Designing a nanobody against ribosomal protein bS6

The starting design is a 118-residue nanobody that sits against the strands and adjoining loops of its target, the small ribosomal subunit protein bS6. All structures and binding outcomes here come from computation rather than measurement.

Target: MATTKYEVTYIIKPDIDEDNKKALVENYDKVIADNGGTMVESKDWGKRRFAYEIDKYREGTYHIMTFTADNADAVNEFSRLSKIDNAILRSMTVKLDK

Starting design: EVQLVESGGGLVQPGGSLRLSCAASGYSVSLLIVGWYRQAPGKGREFVAAIFGDGSTKYADSVKGRFTISRDNSKNTVYLQMNSLRAEDTAVYYCAAKDLRRGLTTYWGQGTQVTVSS

Modelled complex:
Amino acid sequence: MATTKYEVTYIIKPDIDEDNKKALVENYDKVIADNGGTMVESKDWGKRRFAYEIDKYREGTYHIMTFTADNADAVNEFSRLSKIDNAILRSMTVKLDK
Amino acid sequence: EVQLVESGGGLVQPGGSLRLSCAASGYSVSLLIVGWYRQAPGKGREFVAAIFGDGSTKYADSVKGRFTISRDNSKNTVYLQMNSLRAEDTAVYYCAAKDLRRGLTTYWGQGTQVTVSS
């Protein structure tokens, strides 16, 4: 079984308060860990303006998780949860192993 | 479709400098999140730097203060100025672009080799 390195980028709505943002980030870090992921880095890349309006927002807060896993369980569960989370504007997973 | 072509790699001595270029076609770099990643032998790709649509930047801690990412919209090109190069900077450097309007779809270049050696 091969260990794969993943980068997950997700963008949080700009009008979330700081306590709810902190809880949201902690929850998604836990989702990775609970589903077989080993977190390498989880960083707030800050609020940034978009070049376009996205879902009626002109800005959002970027968060980046880098983690390793032996299978897709963590990625799949993150993808499922983030797609139904009203606080998430966009999310994307990329494999960094090639 | 976005196409990215990296250039500027080469062999340089420790302490030296190189400037990498990422020329984009098919879409304006001002509308993309453009970043640099690198891959050392036997390792996965790691983030180096990014420039966002609003012109703001982000750097990995390992390169902060030594590398500078910039964008020239008139040439549809993103640059990575690499100063004070070290042996651990040796890697294939890849340009990547993310299209936020298409759900952060990521486009990759083919890479350019940077080797830092005496």

Numbering runs sequentially along each chain rather than by an antibody scheme. The binder's CDR2 lies over target W45, R48, R49 and Y62, while its CDR3 reaches from target E7, T9 and I11 to the strand carrying R90 through V94. Binder CDR1 touches target Y52 and Y62, and the framework meets target K5, E7, K43, W45, V94 and L96. Each new design is built from the best so far, called the working design, and compared with it. Replacements are always in the binder.

If only designs that improve binding are worth making, does R101M with T106I qualify?

Prediction: It qualifies; modelled binding goes up. In CDR3, binder R101 touches only target Y52, whereas methionine lies against F50, Y52 and I54, and its backbone hydrogen-bonds to target R90. Binder position 106 keeps its contact with target V94, but isoleucine offers that nonpolar neighbour more hydrocarbon than threonine does. This design alone cannot separate the replacements, and both enter the working design.

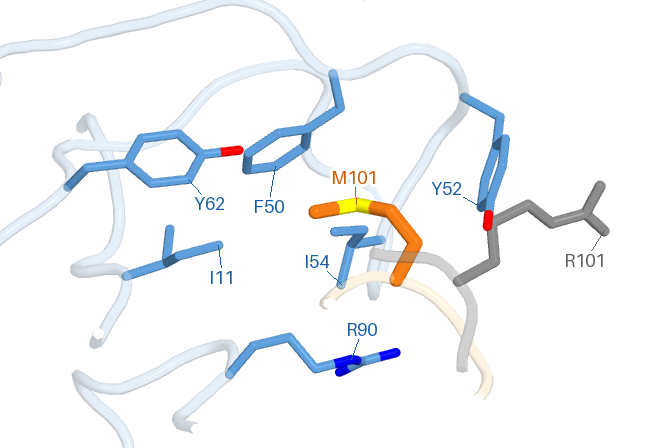
R101M near target F50, Y52, I54 and R90, with the old side chain gray, the new one orange and target residues blue. Here and below, any dashes link polar atoms that lie close in one sampled model; the text goes by what most predictions agree on, which may be fewer bonds.

Should a design with F52E, S56L and T57E be a priority?

Prediction: No; computed binding falls sharply. In the working design's CDR2, F52 rests against target W45, R48 and Y62, while S56 and the backbone of T57 hydrogen-bond to R48. The new design cannot be placed reliably, so its contacts are unknown. Putting a charge among aromatic rings and removing the serine hydroxyl are both plausible costs.

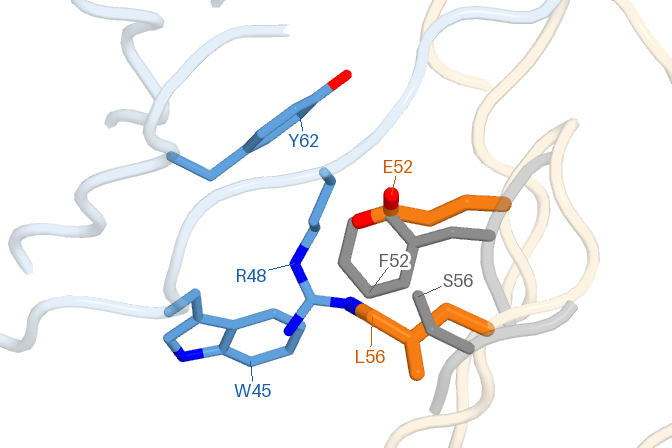
F52E and S56L beside target W45, R48 and Y62.

Is the combination of F52Y, T57E and I106Q a gain-of-binding design?

Prediction: No, it is expected to lose a great deal of binding. Again no dependable pose emerges. The replacements add a hydroxyl to the ring beside target W45, a charge near target R48, and a polar amide where isoleucine meets target V94. Any of them could contribute.

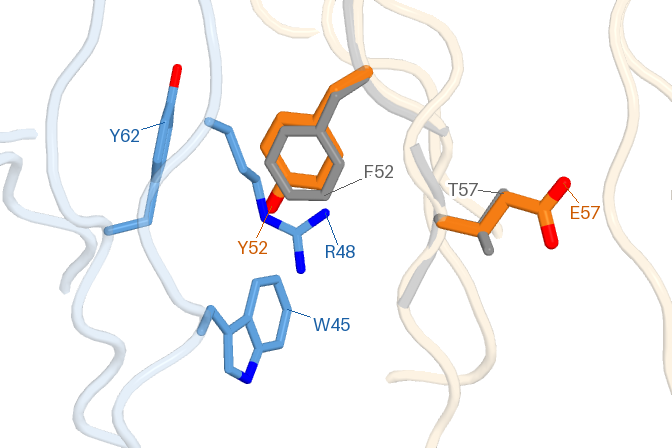
F52Y and T57E laid onto the earlier design's pose, with target W45, R48 and Y62.

Is M101R a downgrade from the working design?

Prediction: No, it is essentially a lateral move. Restoring arginine gives up methionine's contacts with target F50, I54 and R90 and keeps only Y52. Since this design differs from the start by T106I alone, the earlier gain probably comes mainly from isoleucine against target V94. The working design keeps M101.

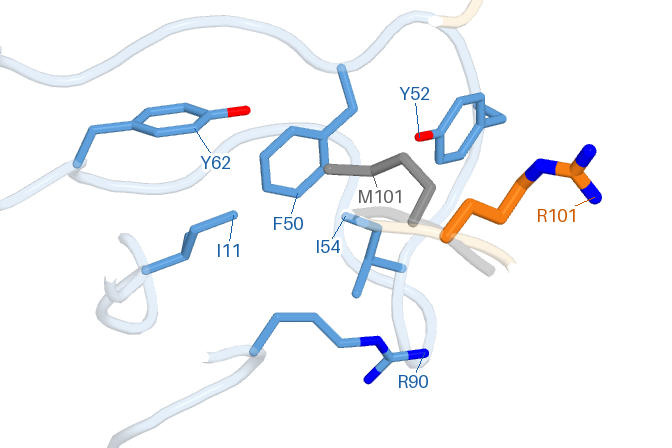
M101R with target F50, Y52, I54 and R90.

How does K58Q stack up against the working design?

Prediction: It comes out ahead in modelled binding. Both lysine and glutamine at this CDR2 position lie against target W45, but glutamine also hydrogen-bonds to target R48. A neutral amide can accept a bond from arginine, where a positive lysine would tend to be repelled, which likely explains the gain. K58Q is carried forward.

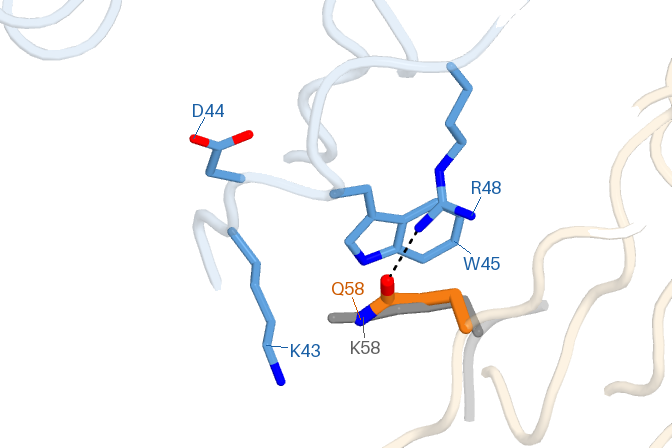
K58Q beside target K43, W45 and R48.

With Q58 in place, does M101R improve affinity?

Prediction: No, computed affinity is steady. Arginine again touches only target Y52, and neighbouring binder L100 loses contact with target T9 and Y62. Methionine's wider reach seems to be worth little here, though it stays in the working design.

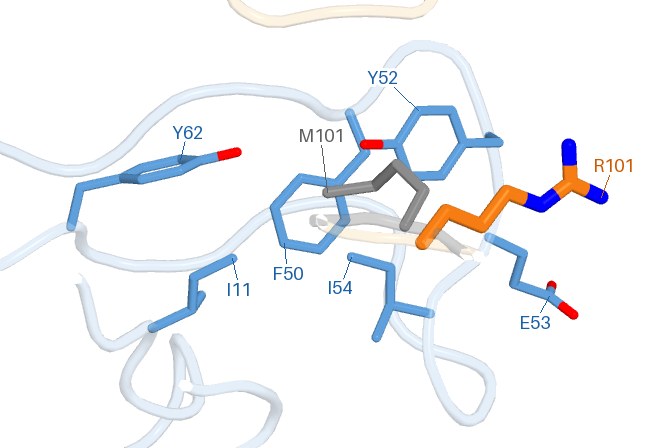
M101R with target F50, Y52, I54 and Y62.

On a budget reserved for improved binding, does L104N qualify?

Prediction: It does not; expected binding is flat. In the working design, this CDR3 leucine only grazes target R90, S91 and M92. Asparagine hydrogen-bonds to the backbone of S91 and rests against M92, but that bond may merely repay the cost of drawing an amide out of water. L104 stays.

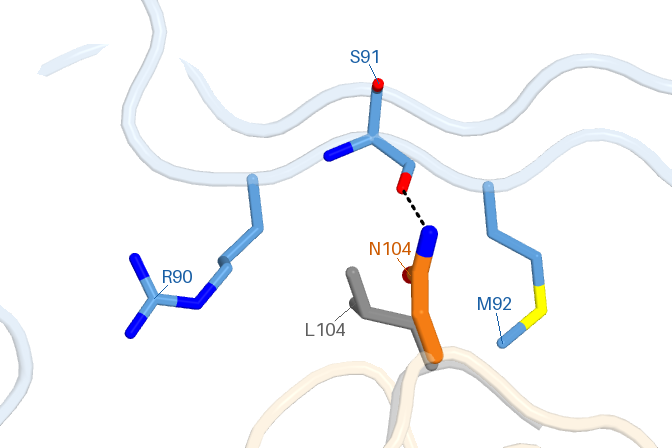
L104N beside target R90, S91 and M92.

Should F52I be prioritized when choosing binders to make?

Prediction: No; modelled binding falls steeply. Isoleucine touches the same target residues as phenylalanine, W45, R48 and Y62. However, binder T57 and Q58 both lose their hydrogen bonds to R48. A smaller, branched side chain probably cannot reproduce the fit of the flat ring, which may also help hold the target arginine in position.

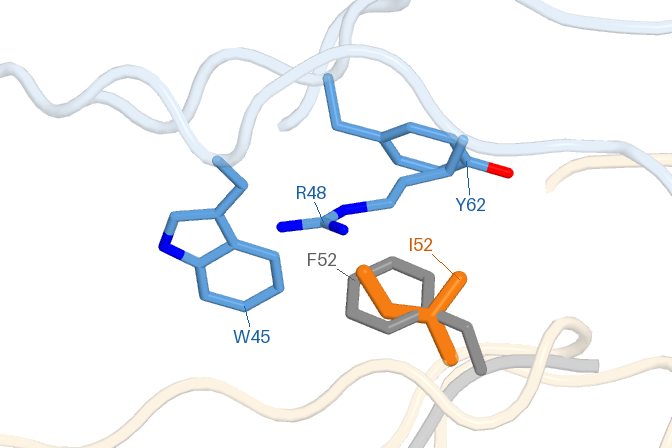
F52I among target W45, R48 and Y62.

Does Y59S with T105N count as a gain of binding?

Prediction: No, computed binding is neutral. Binder position 59, in CDR2, has no lasting contact with the target as either tyrosine or serine. Position 105, in CDR3, just brushes target M92 before and after. Both seem too peripheral for these replacements to matter, and neither is kept.

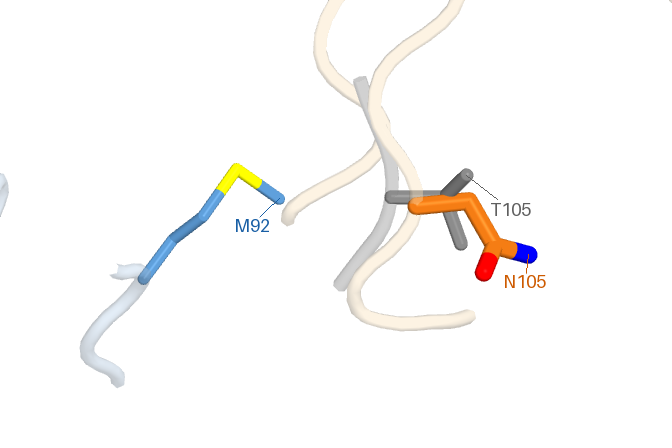
T105N near target M92.

Should L31K with R102W be considered a downgrade?

Prediction: No, the two designs are modelled as about equal. In CDR1, lysine keeps leucine's contact with target Y52 and adds a hydrogen bond to it. In CDR3, tryptophan makes only a glancing contact with that same tyrosine, less than arginine does. The effects may cancel or may both be small, and the working design is unchanged.

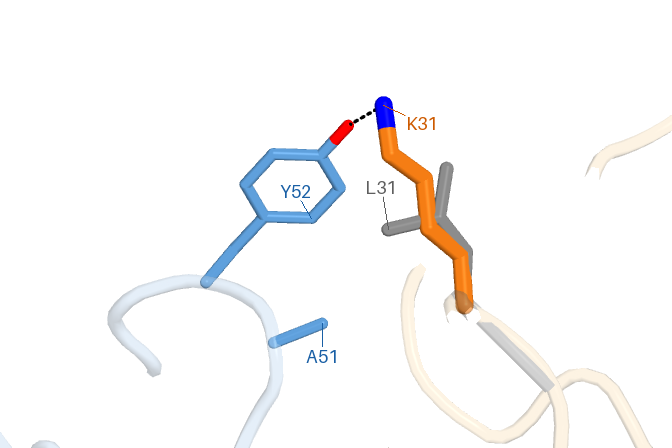
L31K beside target A51 and Y52.

How does F52Y on its own compare with the working design?

Prediction: It is far behind in expected binding. The binder's new tyrosine still meets target R48 and Y62 but loses W45. The only chemical difference is a hydroxyl, so the site appears to have little room for extra length or polarity. Together with the isoleucine result, this points to a close fit for phenylalanine.

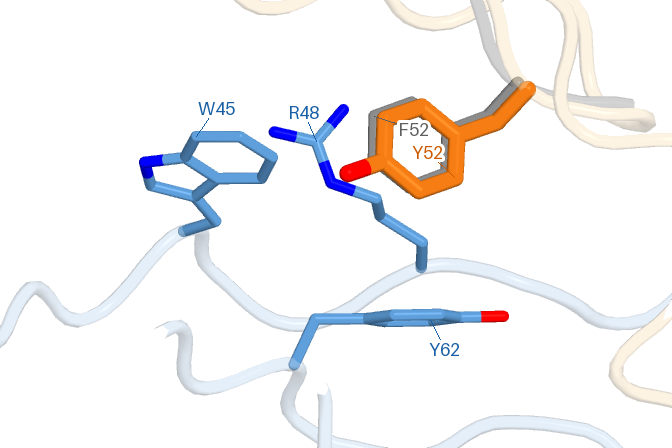
F52Y among target W45, R48 and Y62.

Do Q58E, K98Y and T105I together improve affinity?

Prediction: No, computed affinity drops. Binder E58 keeps the contact with target W45 and forms a salt bridge with R48. In CDR3, however, replacing binder K98 with tyrosine removes a salt bridge to target E7 and a hydrogen bond to T9, leaving only the contact with M92. Binder position 105 loses its faint touch on M92, and L100 loses target T9 and M92. The missing lysine is a likely cause, although it is not tested alone. None of these replacements is kept.

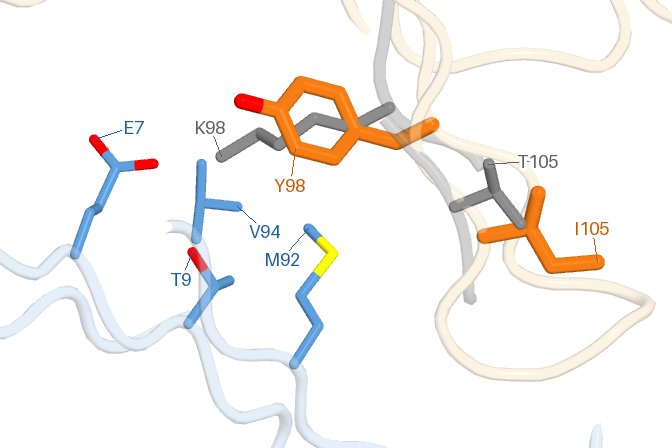
K98Y and T105I with target E7, T9, M92 and V94.

If the budget covers only better binders, does the design with G53N, L100F and M101R qualify?

Prediction: It qualifies; modelled binding rises. Binder G53 has no stable target contact, whereas asparagine reaches from CDR2 to target F50 and A51 and hydrogen-bonds to the A51 backbone. In CDR3, phenylalanine keeps leucine's contacts with target T9, I11 and M92, gives up Y62 and a backbone hydrogen bond to R90, and lies along R90 and S91. Its broad ring plausibly covers these strands well. Binder R101 again touches only target Y52. Because M101R is neutral by itself, the gain probably comes from G53N, L100F or both. This becomes the working design.

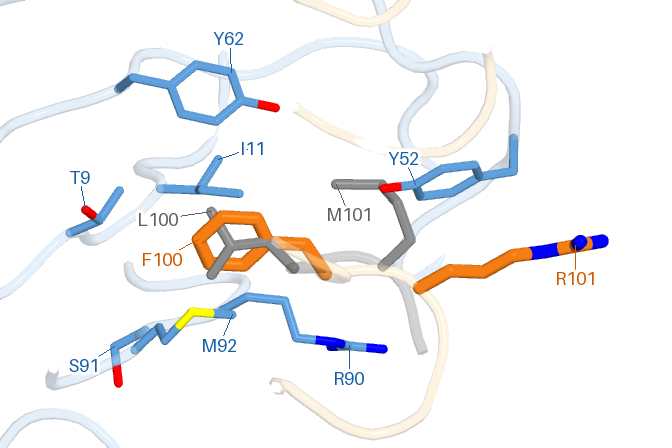
L100F and M101R with target T9, I11, Y52, R90, S91 and M92.

Does a design with L31T, F100I and I106S deserve priority?

Prediction: No; expected binding falls a long way. Binder T31 rests on target Y52, which leucine only skims. But binder I100 retains just I11 from phenylalanine's footprint and shifts toward target F50 and I54, while binder N53 loses F50 and its hydrogen bond to A51. Binder S106 scarcely reaches target V94. Reduced nonpolar cover at positions 100 and 106 is a reasonable explanation, though their shares are unknown.

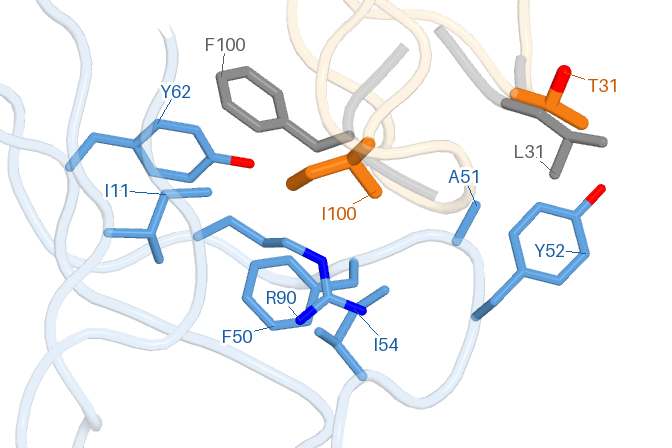
F100I and L31T with target I11, F50, A51, Y52 and I54.

Is F100R a gain-of-binding replacement?

Prediction: No, it brings a large loss of computed binding. Arginine gives up phenylalanine's contacts with target T9, R90, S91 and M92 and only brushes I11. Binder N53 again loses target F50 and the A51 hydrogen bond, so the disturbance extends to CDR2. A positive charge probably suits neither the nonpolar I11 and M92 nor the nearby R90.

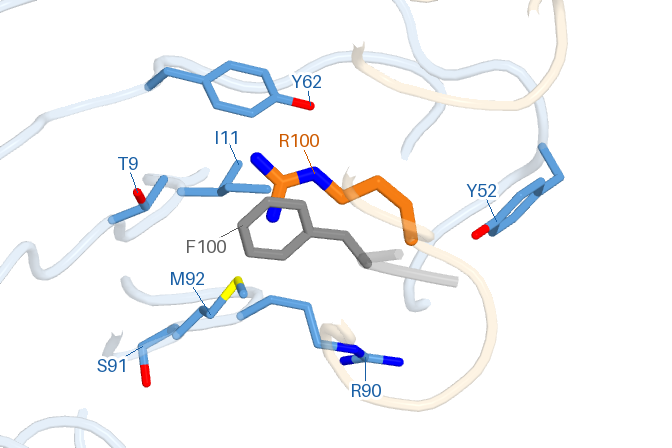
F100R with target T9, I11, R90, S91 and M92.

Is S56M with K98N a downgrade from the working design?

Prediction: Yes, the modelled downgrade is a large one. No trustworthy pose is found, so any explanation rests on the old contacts. Methionine lacks the hydroxyl with which binder S56 bonds to target R48. Asparagine is shorter than binder K98 and has no charge for the salt bridge with target E7. Either loss, or both, could be responsible.

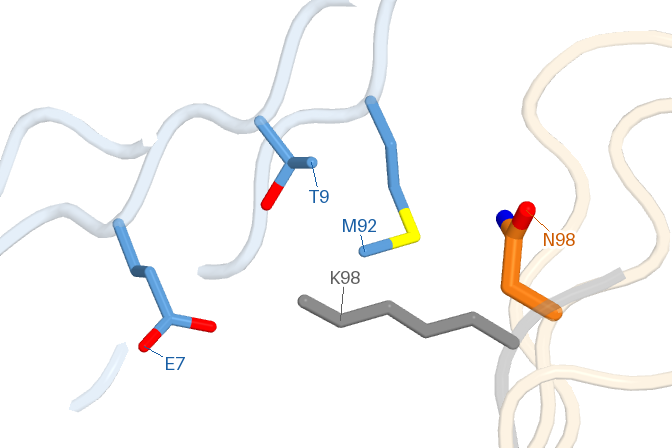
K98N near target E7, T9 and M92.

The best design overall is the working design, which differs from the start by G53N, K58Q, L100F and T106I, with position 101 back at arginine. It is predicted to bind far better than the start, and its interface is modelled with confidence.

Final design: EVQLVESGGGLVQPGGSLRLSCAASGYSVSLLIVGWYRQAPGKGREFVAAIFNDGSTQYADSVKGRFTISRDNSKNTVYLQMNSLRAEDTAVYYCAAKDFRRGLTIYWGQGTQVTVSS

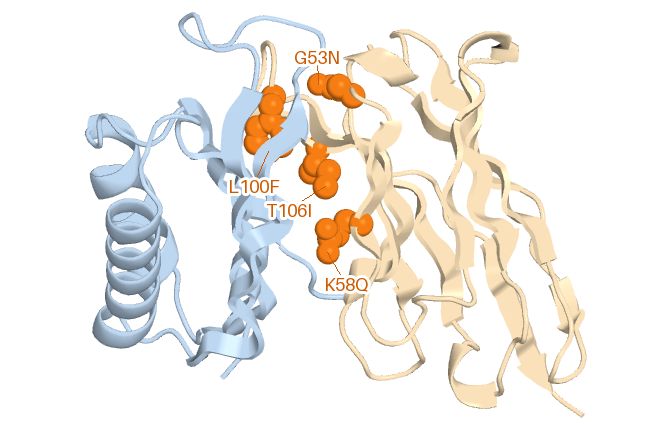
The whole final complex, with the target pale blue, the binder pale orange and the side chains that differ from the start as orange spheres.

Against bS6, the predictions favor a binder that covers two areas. At target W45, R48 and Y62, they favor phenylalanine at binder position 52 and hydrogen-bond partners for R48, namely Q58, S56 and the backbone of T57. On the strands carrying target T9, I11, M92 and V94, they favor a large nonpolar side chain at binder position 100 and isoleucine at 106. Phenylalanine at 100 is favored together with N53, which bonds to the backbone of target A51. Binder K98 appears worth keeping opposite target E7, although it and S56 are only ever replaced alongside other residues. The framework contacts remain untested.

The predictions argue against isoleucine or even tyrosine at binder position 52, arginine at 100, and lysine at 58 beside target R48, and less directly against small or polar residues at 106. Binder positions 31, 59, 101, 102, 104 and 105 appear tolerant of the replacements in the neutral designs, and an extra contact there does not by itself bring better predicted binding.